Q: What surface of the target does this binder cover?

A: The binder, an antibody Fv, covers a patch of loops, strands and helices on a polyhydroxyalkanoic acid system protein from Xanthomonadaceae. Nothing here is measured in an assay: the structures and all effects on binding are a model's predictions.

Q: The target sequence is: MPDIDIQHSHTMEPQQARAAVQDIADKLTERFGVVCRWDRDTLHFDRSGIEGQIEVAPSSLHVTATLGFLFAAMKGPIESELRRVLDKRFS

The starting design, numbered sequentially along each chain, is: VH: QVQLVQSGAEVKKPGSSVKVSCKASGYTFDWQFTNWVRQAPGQGLEYLGIITFYYPYTNYNEKFKGRVTITADKSTSTAYMELSSLRSEDTAVYYCARDGPPPENLQKLTLVWGQGTMVTVSS VL: DVVMTQSPLSLPVTLGQPASISCRSSQSLVDSNGSSYLYWFQQRPGQSPRRLIYQASRRDSGVPDRFSGSGSGTDFTLKISRVEAEDVGVYYCMQDLQGPLTFGQGTKLEIK

Predicted complex (target, then binder):
Amino acid sequence: MPDIDIQHSHTMEPQQARAAVQDIADKLTERFGVVCRWDRDTLHFDRSGIEGQIEVAPSSLHVTATLGFLFAAMKGPIESELRRVLDKRFS
Amino acid sequence: QVQLVQSGAEVKKPGSSVKVSCKASGYTFDWQFTNWVRQAPGQGLEYLGIITFYYPYTNYNEKFKGRVTITADKSTSTAYMELSSLRSEDTAVYYCARDGPPPENLQKLTLVWGQGTMVTVSS
Amino acid sequence: DVVMTQSPLSLPVTLGQPASISCRSSQSLVDSNGSSYLYWFQQRPGQSPRRLIYQASRRDSGVPDRFSGSGSGTDFTLKISRVEAEDVGVYYCMQDLQGPLTFGQGTKLEIK
Repeated sequence: MPDIDIQHSHTMEPQQARAAVQDIADKLTERFGVVCRWDRDTLHFDRSGIEGQIEVAPSSLHVTATLGFLFAAMKGPIESELRRVLDKRFS
Repeated sequence: QVQLVQSGAEVKKPGSSVKVSCKASGYTFDWQFTNWVRQAPGQGLEYLGIITFYYPYTNYNEKFKGRVTITADKSTSTAYMELSSLRSEDTAVYYCARDGPPPENLQKLTLVWGQGTMVTVSS
Repeated sequence: DVVMTQSPLSLPVTLGQPASISCRSSQSLVDSNGSSYLYWFQQRPGQSPRRLIYQASRRDSGVPDRFSGSGSGTDFTLKISRVEAEDVGVYYCMQDLQGPLTFGQGTKLEIK
């Protein structure tokens, strides 16, 4: 099971949803130092010790991430920031 | 250009303590994590701990818990590692390492190391 | 602790030839997504260590593509497709799945 697993609904058109996810990716890069890349409708983000993705579906987003040992105690803070950024951008 | 500059070599007696500094130049600590690793002469690498600055978080190798303290001063972009109750087996080169994308290229992951600080513990 | 065992510990290589270093962990390093939390570092003589590979196979920034990592679970390999003079040094694997972080013993690569 991933350490972080978030489902978030949305009503955006595909291009809007993708642009919104790119905005989120920019914030994750700023906050956590991840490197992001797209593969089809899935944004992958990673750095040493953090690996995750945002899968964009027509009416929902699925965010999953796994954390290495150094970042495991930060699971709560990282998940909270992810939820805050998602809620702000998709509310 | 990002550099980590560590404090100079130290010679210490058993039972004393040492505090090694690691100053980052080129940008601030805000989005960086600082790791500490040591290497005894002719030996491999050994992990000591980490400090993060965006969220107040430290984590130590349990082998050194109670003897190691890692702190940071954001105003000077400097991290510190202090090791107390020194023993001869603590003789090693101590490294700091910063991890994360450099400010000028947020799409690249970079790990930068300090030059190392030799700590010699002898009576 | 997770024990990391490298093989060989000494690796003499002819310039321009491939080199291969093995690392075995005492426990699986794979997470729920199938990623392995295994890292490779290079330490040139008299220098600080440098990360080459993270998550078993991903090259760090600025690492030449002649370096590649592979493997999953407990068995991992670092390969250098064509050894250059600058590749002399000691290579370490490291795991970041379980605390404490642990390194292999190191593999000393030398030019014969």

What do light Tyr37→Leu and light Leu101→Asp do together?

A: They are predicted to weaken binding. Light Tyr37 hydrogen-bonds to target Thr66 and lies against Gly49, Leu67 and Gly68, whereas leucine only grazes Gly68. Light Asp101 keeps target Leu70 but loses Phe69. Both the lost ring and a charge beside hydrophobic residues may contribute.

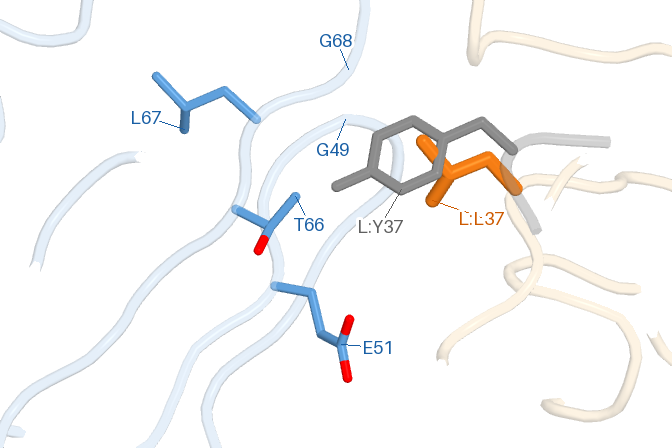
Light Tyr37→Leu, with the old side chain gray, the new one orange, and target residues including Thr66 and Gly68 blue. Here and below, any dashes link polar atoms that lie close in one sampled model; only those that persist from model to model count as bonds in the text.

Q: What about light Tyr39→His?

A: Predicted binding is reduced. The tyrosine touches target Ser48 and hydrogen-bonds to the Gly49 backbone. Histidine may be too short to do the same, though the mutant's placement is too uncertain to tell.

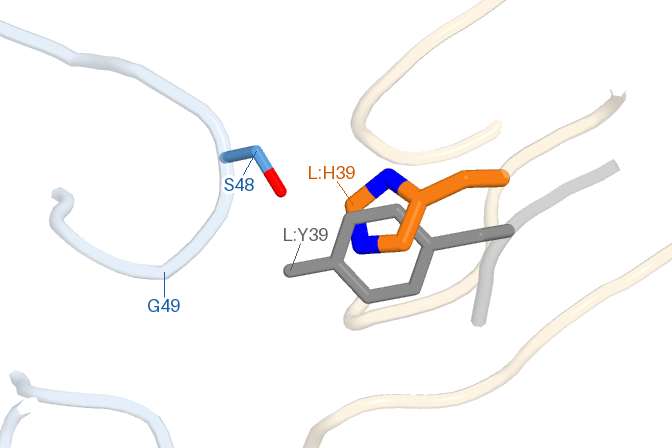
Light Tyr39→His beside target Ser48 and Gly49.

Q: And light Ser32→Leu with light Leu101→Trp?

A: This pair is predicted to weaken binding. Light Leu32 still touches target Met1 but lacks serine's hydrogen bond to its backbone. Light Trp101 keeps target Phe69 and Leu70. The cost could lie in the missing bond or the added bulk.

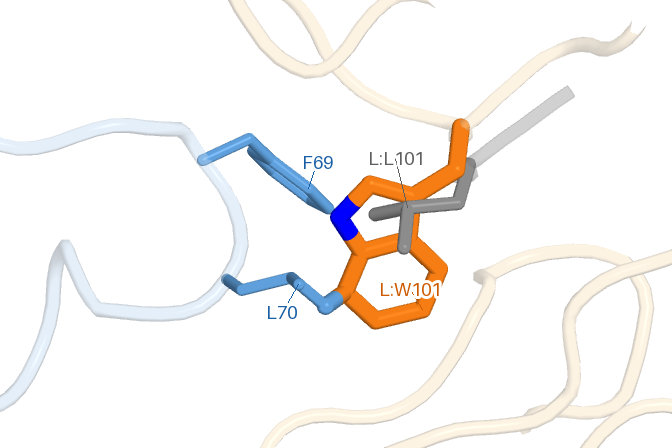
Light Leu101→Trp with target Phe69 and Leu70.

Q: How does light Arg58→Ser fare?

A: It reduces predicted binding. Arginine forms salt bridges with target Asp46 and Glu51, while serine makes no lasting contact. These acidic strand residues seem to suit a long, positive side chain.

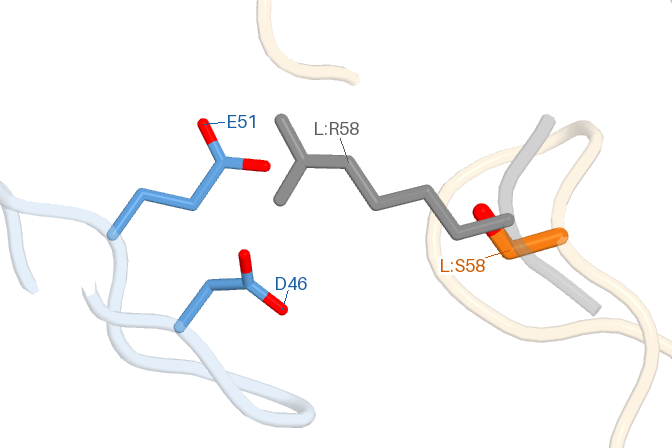
Light Arg58→Ser near target Asp46 and Glu51.

Q: What happens with heavy Tyr55→Val and light Asp96→Ser?

A: Predicted binding is greatly reduced. In the running best, heavy Tyr55 rests on target Phe32, Met74 and Pro77, and light Asp96 hydrogen-bonds to the backbone of target Phe69 and Leu70. The mutant has no reliable structure, and the two effects cannot be separated.

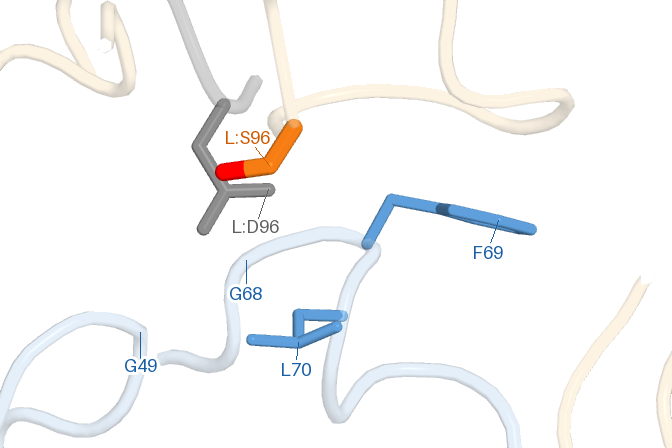
Light Asp96→Ser beside target Gly68, Phe69 and Leu70.

Q: And light Asp96→Asn alone?

A: It is predicted to weaken binding sharply. Asparagine is about the same size but trades a charged oxygen for an amide nitrogen. The backbone NH groups of target Phe69 and Leu70 probably prefer a carboxylate, although the new contacts cannot be modelled with confidence.

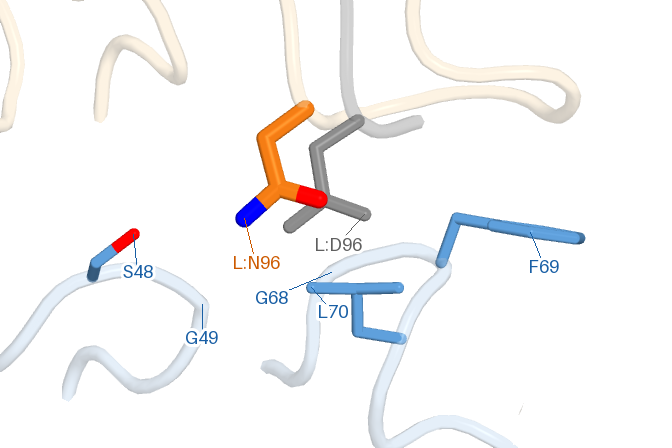
Light Asp96→Asn with target Gly68, Phe69 and Leu70.

Q: What comes of heavy Trp31→Tyr with light Tyr54→Thr?

A: Predicted binding is essentially unchanged, so the starting design remains the running best. Heavy Trp31 only brushes target Arg31, while tyrosine settles against Glu30. Light Thr54 gives up most of the old ring's packing on target Arg47 and Ser48. A gain may offset a loss, or both may be small.

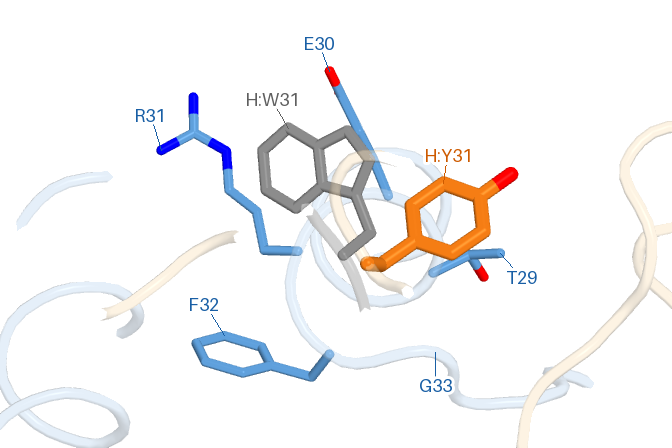
Heavy Trp31→Tyr near target Glu30, Arg31 and Phe32.

Q: What does light Leu97→Phe do?

A: It leaves predicted binding about the same and is not kept. Either side chain merely skims target Phe69, so the ring appears to find no extra surface to bury.

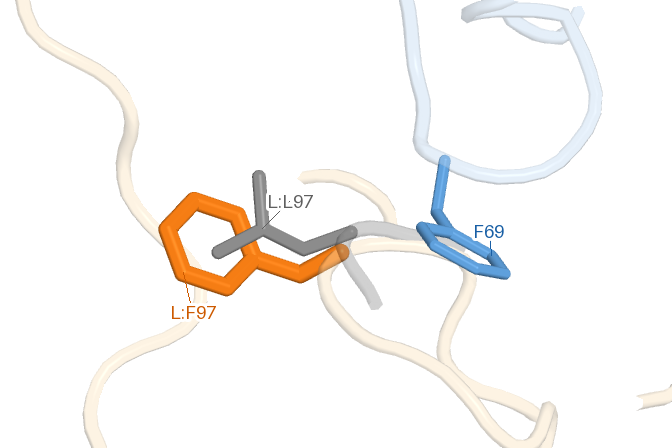
Light Leu97→Phe beside target Phe69.

Q: How about heavy Asn35→Thr?

A: Predicted binding is improved, and this mutant becomes the running best. Both residues hardly reach target Leu70, so the effect is probably an indirect shift in fit. Heavy Phe33 gains target Leu70, heavy Tyr47 moves from Leu70 to Phe69, and heavy Tyr54 takes over target Met74 from heavy Tyr55. Heavy Trp31 now lies broadly against the target's helices, though light Arg58 loses its bridge to target Glu51.

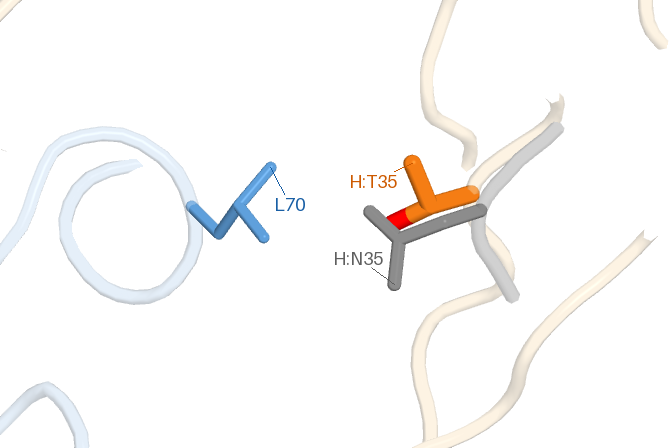
Heavy Asn35→Thr near target Leu70, with the old binder laid onto the new pose.

Q: On that background, what does heavy Trp31→Phe do?

A: The mutation is predicted to weaken binding. Tryptophan spans target Arg31, Phe32, Met74, Pro77, Ile78 and Glu81; phenylalanine keeps only Phe32, Met74 and Ile78. The smaller ring apparently covers this helical surface less well.

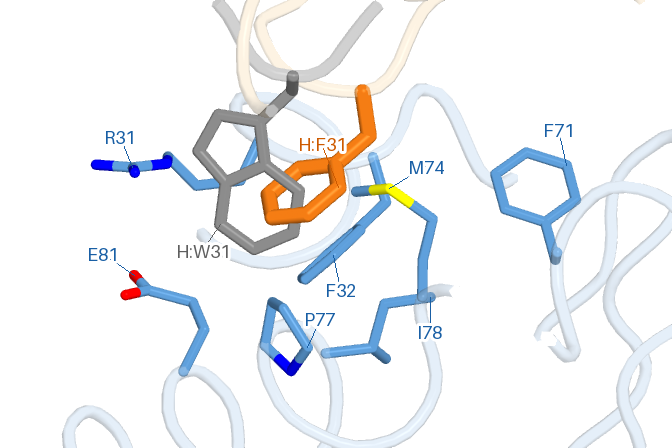
Heavy Trp31→Phe among target Phe32, Met74, Pro77 and Ile78.

Q: What if heavy Trp31→Phe comes with light Tyr37→Phe?

A: Predicted binding is reduced relative to the running best. Heavy Phe31 shows the same narrowed contact. Light Phe37 preserves the packing but, lacking a hydroxyl, loses the hydrogen bonds to target Thr66. Its share of the cost is unclear.

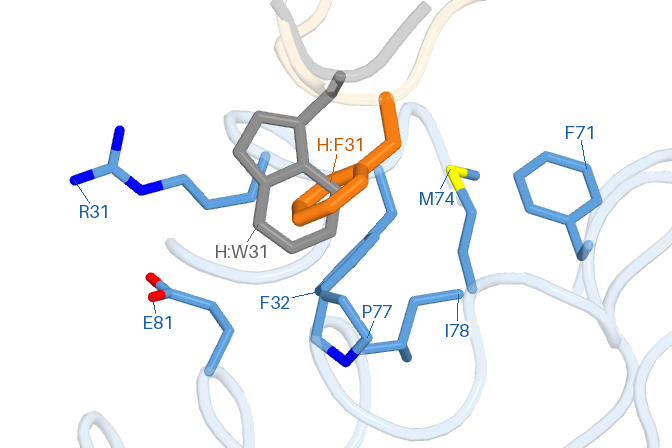
Heavy Trp31→Phe with target Arg31, Phe32, Met74 and Ile78.

Q: And heavy Asp99→Gly with light Gln55→Tyr?

A: Together they are predicted to weaken binding greatly. Heavy Asp99 forms a salt bridge with target Arg47, and light Gln55 hydrogen-bonds to the backbone of target Arg47 and Ile50. Glycine removes the charge and tyrosine may crowd the site, but no dependable pose confirms either explanation.

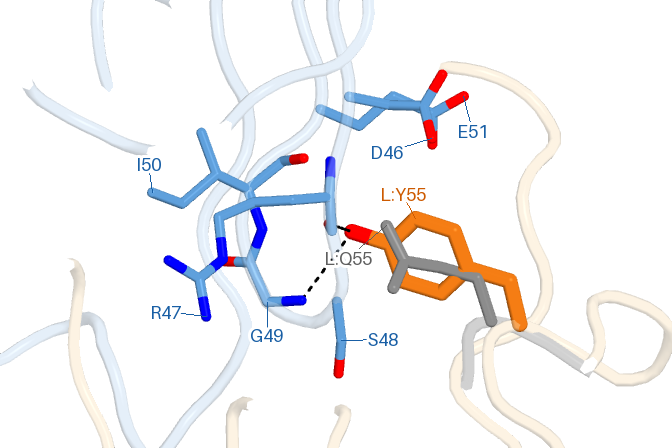
Light Gln55→Tyr beside target Asp46 through Glu51.

Q: What is the effect of light Leu101→Ala?

A: Predicted binding is sharply reduced. Leucine sits against target Phe69 and Leu70, whereas alanine scarcely reaches Phe69. This likely leaves a gap beside the hydrophobic loop.

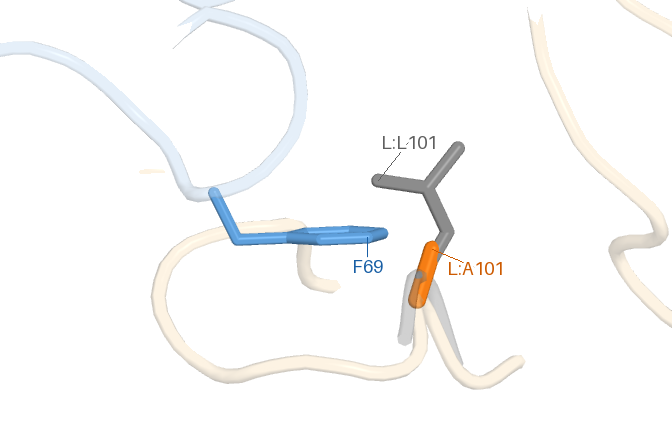
Light Leu101→Ala near target Phe69, with the old binder laid onto the new pose.

Q: How does heavy Trp31→Tyr fare by itself?

A: It is predicted to weaken binding. Of tryptophan's broad footprint, tyrosine retains only target Met74. The same mutation belongs to a neutral pair on the starting design, where tryptophan is hardly engaged, which suggests that its cost depends on the surrounding fit.

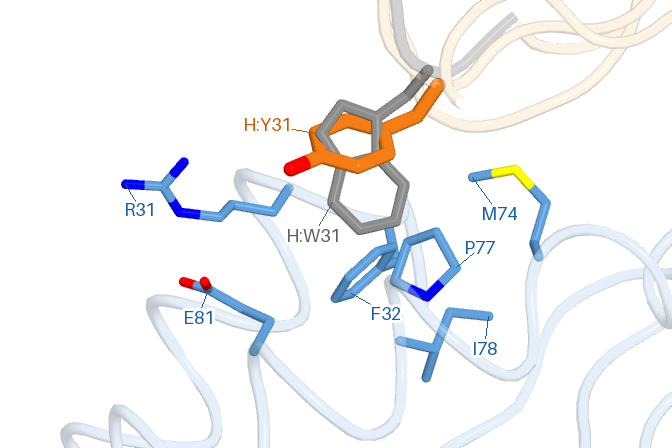
Heavy Trp31→Tyr among target Phe32, Met74 and Pro77.

Q: And heavy Trp31→Tyr together with heavy Phe33→Pro?

A: A large reduction in binding is predicted. Heavy Tyr31 touches only target Arg31, and heavy Pro33 keeps target Phe71 but loses Leu70. The drop exceeds that for tyrosine alone, so proline seems to add harm, perhaps by removing an aromatic ring and constraining the backbone.

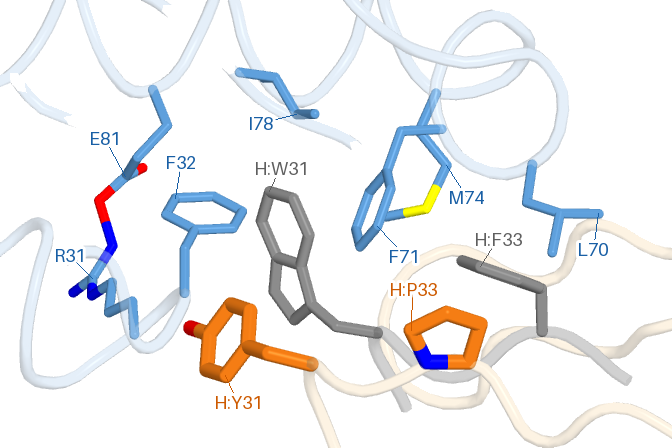
Heavy Trp31→Tyr and heavy Phe33→Pro with target Arg31, Leu70 and Phe71.

Q: What about heavy Phe33→Met?

A: Predicted binding is reduced. Methionine meets target Leu70 and Phe71 as phenylalanine does, so its own contacts don't explain the result. Changes nearby may: heavy Tyr54 loses target Met74 and Pro77, and heavy Trp31 loses target Glu81.

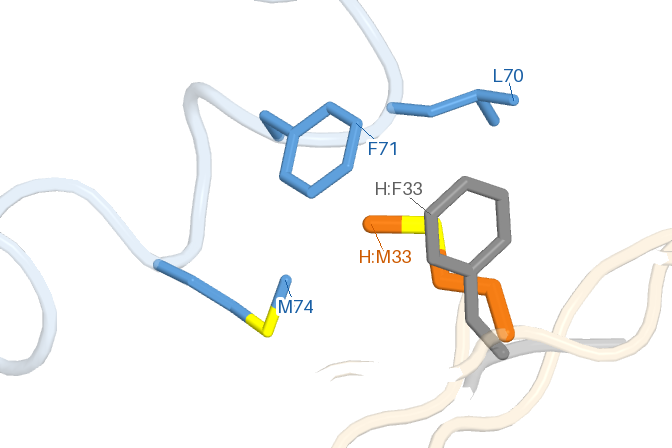
Heavy Phe33→Met near target Leu70, Phe71 and Met74, with the old binder laid onto the new pose.

Q: What do heavy Glu104→Pro and light Ser35→Ala do?

A: They are predicted to strengthen binding, and both join the running best. Neither residue at heavy 104 holds a contact with the target. Light Ala35 still touches target Glu51 but loses serine's hydrogen bond to it. The contacts don't account for the gain; proline might steady its loop, but neither mutation can be credited alone.

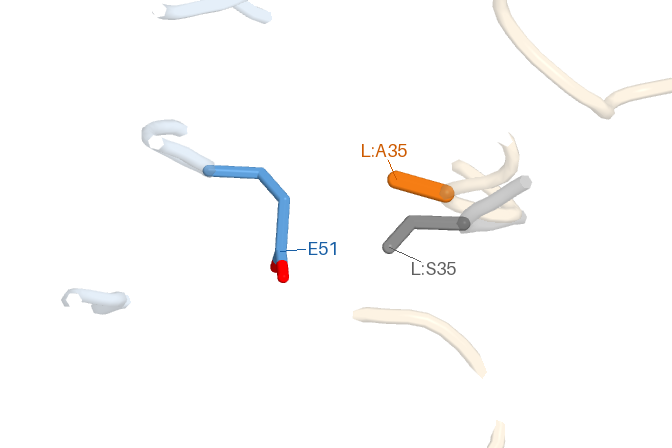
Light Ser35→Ala beside target Glu51.

Q: With those in place, what does heavy Trp31→Phe do?

A: It reduces predicted binding. Here tryptophan rests on target Phe32, Pro77 and Glu81. Phenylalanine gains Met74 and Ile78 but loses Glu81, while heavy Tyr55 loses its hydrogen bond to the target Ala73 backbone. The larger ring may also help position its neighbours.

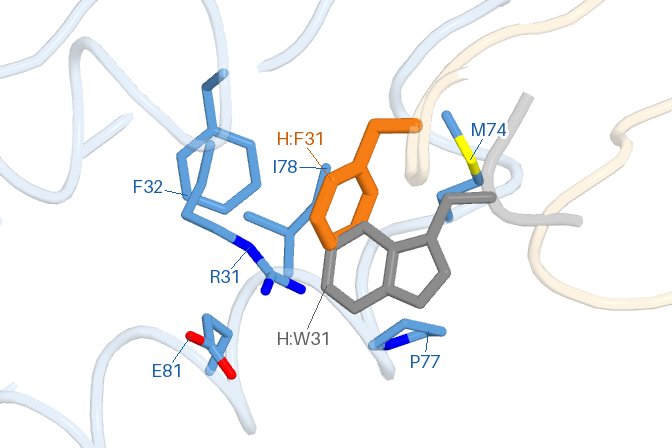
Heavy Trp31→Phe among target Phe32, Met74, Pro77 and Glu81.

Q: Which design is best overall?

A: The one carrying heavy Asn35→Thr, heavy Glu104→Pro and light Ser35→Ala. Its predicted binding is greatly improved over the start, and its interface is modelled with confidence.

Its sequence is: VH: QVQLVQSGAEVKKPGSSVKVSCKASGYTFDWQFTTWVRQAPGQGLEYLGIITFYYPYTNYNEKFKGRVTITADKSTSTAYMELSSLRSEDTAVYYCARDGPPPPNLQKLTLVWGQGTMVTVSS VL: DVVMTQSPLSLPVTLGQPASISCRSSQSLVDSNGASYLYWFQQRPGQSPRRLIYQASRRDSGVPDRFSGSGSGTDFTLKISRVEAEDVGVYYCMQDLQGPLTFGQGTKLEIK

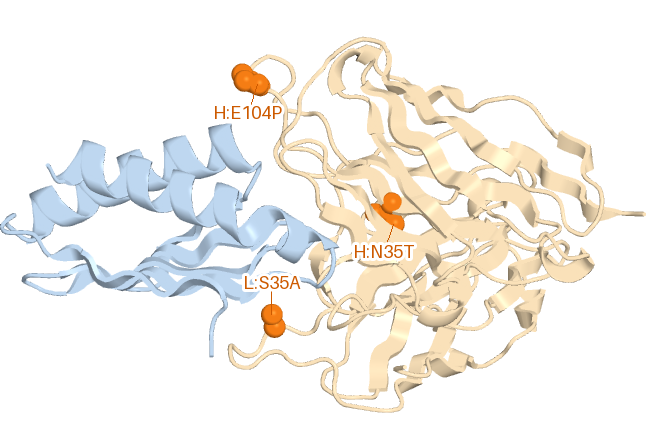
The final complex, with the target pale blue, the binder pale orange, and side chains that differ from the start as orange spheres.

Q: What does this target want from a binder?

A: The predictions favor well-fitted hydrophobic groups: tryptophan at heavy 31 against the target's helices, phenylalanine at heavy 33 on target Leu70 and Phe71, and leucine at light 101 on target Phe69 and Leu70. They also favor specific polar partners: aspartate at light 96 for the backbone of target Phe69 and Leu70, tyrosine at light 39 for that of target Gly49, and arginine at light 58 for target Asp46 and Glu51. Light Tyr37, light Gln55, heavy Tyr55 and heavy Asp99 look worth keeping, though that evidence comes only from paired mutations.

The predicted gains arise where direct contact is limited, from threonine at heavy 35 and from proline at heavy 104 combined with alanine at light 35. The predictions argue against a smaller ring at heavy 31 once it is engaged, against methionine or proline at heavy 33, and strongly against trimming light Leu101 to alanine or removing the charge of light Asp96.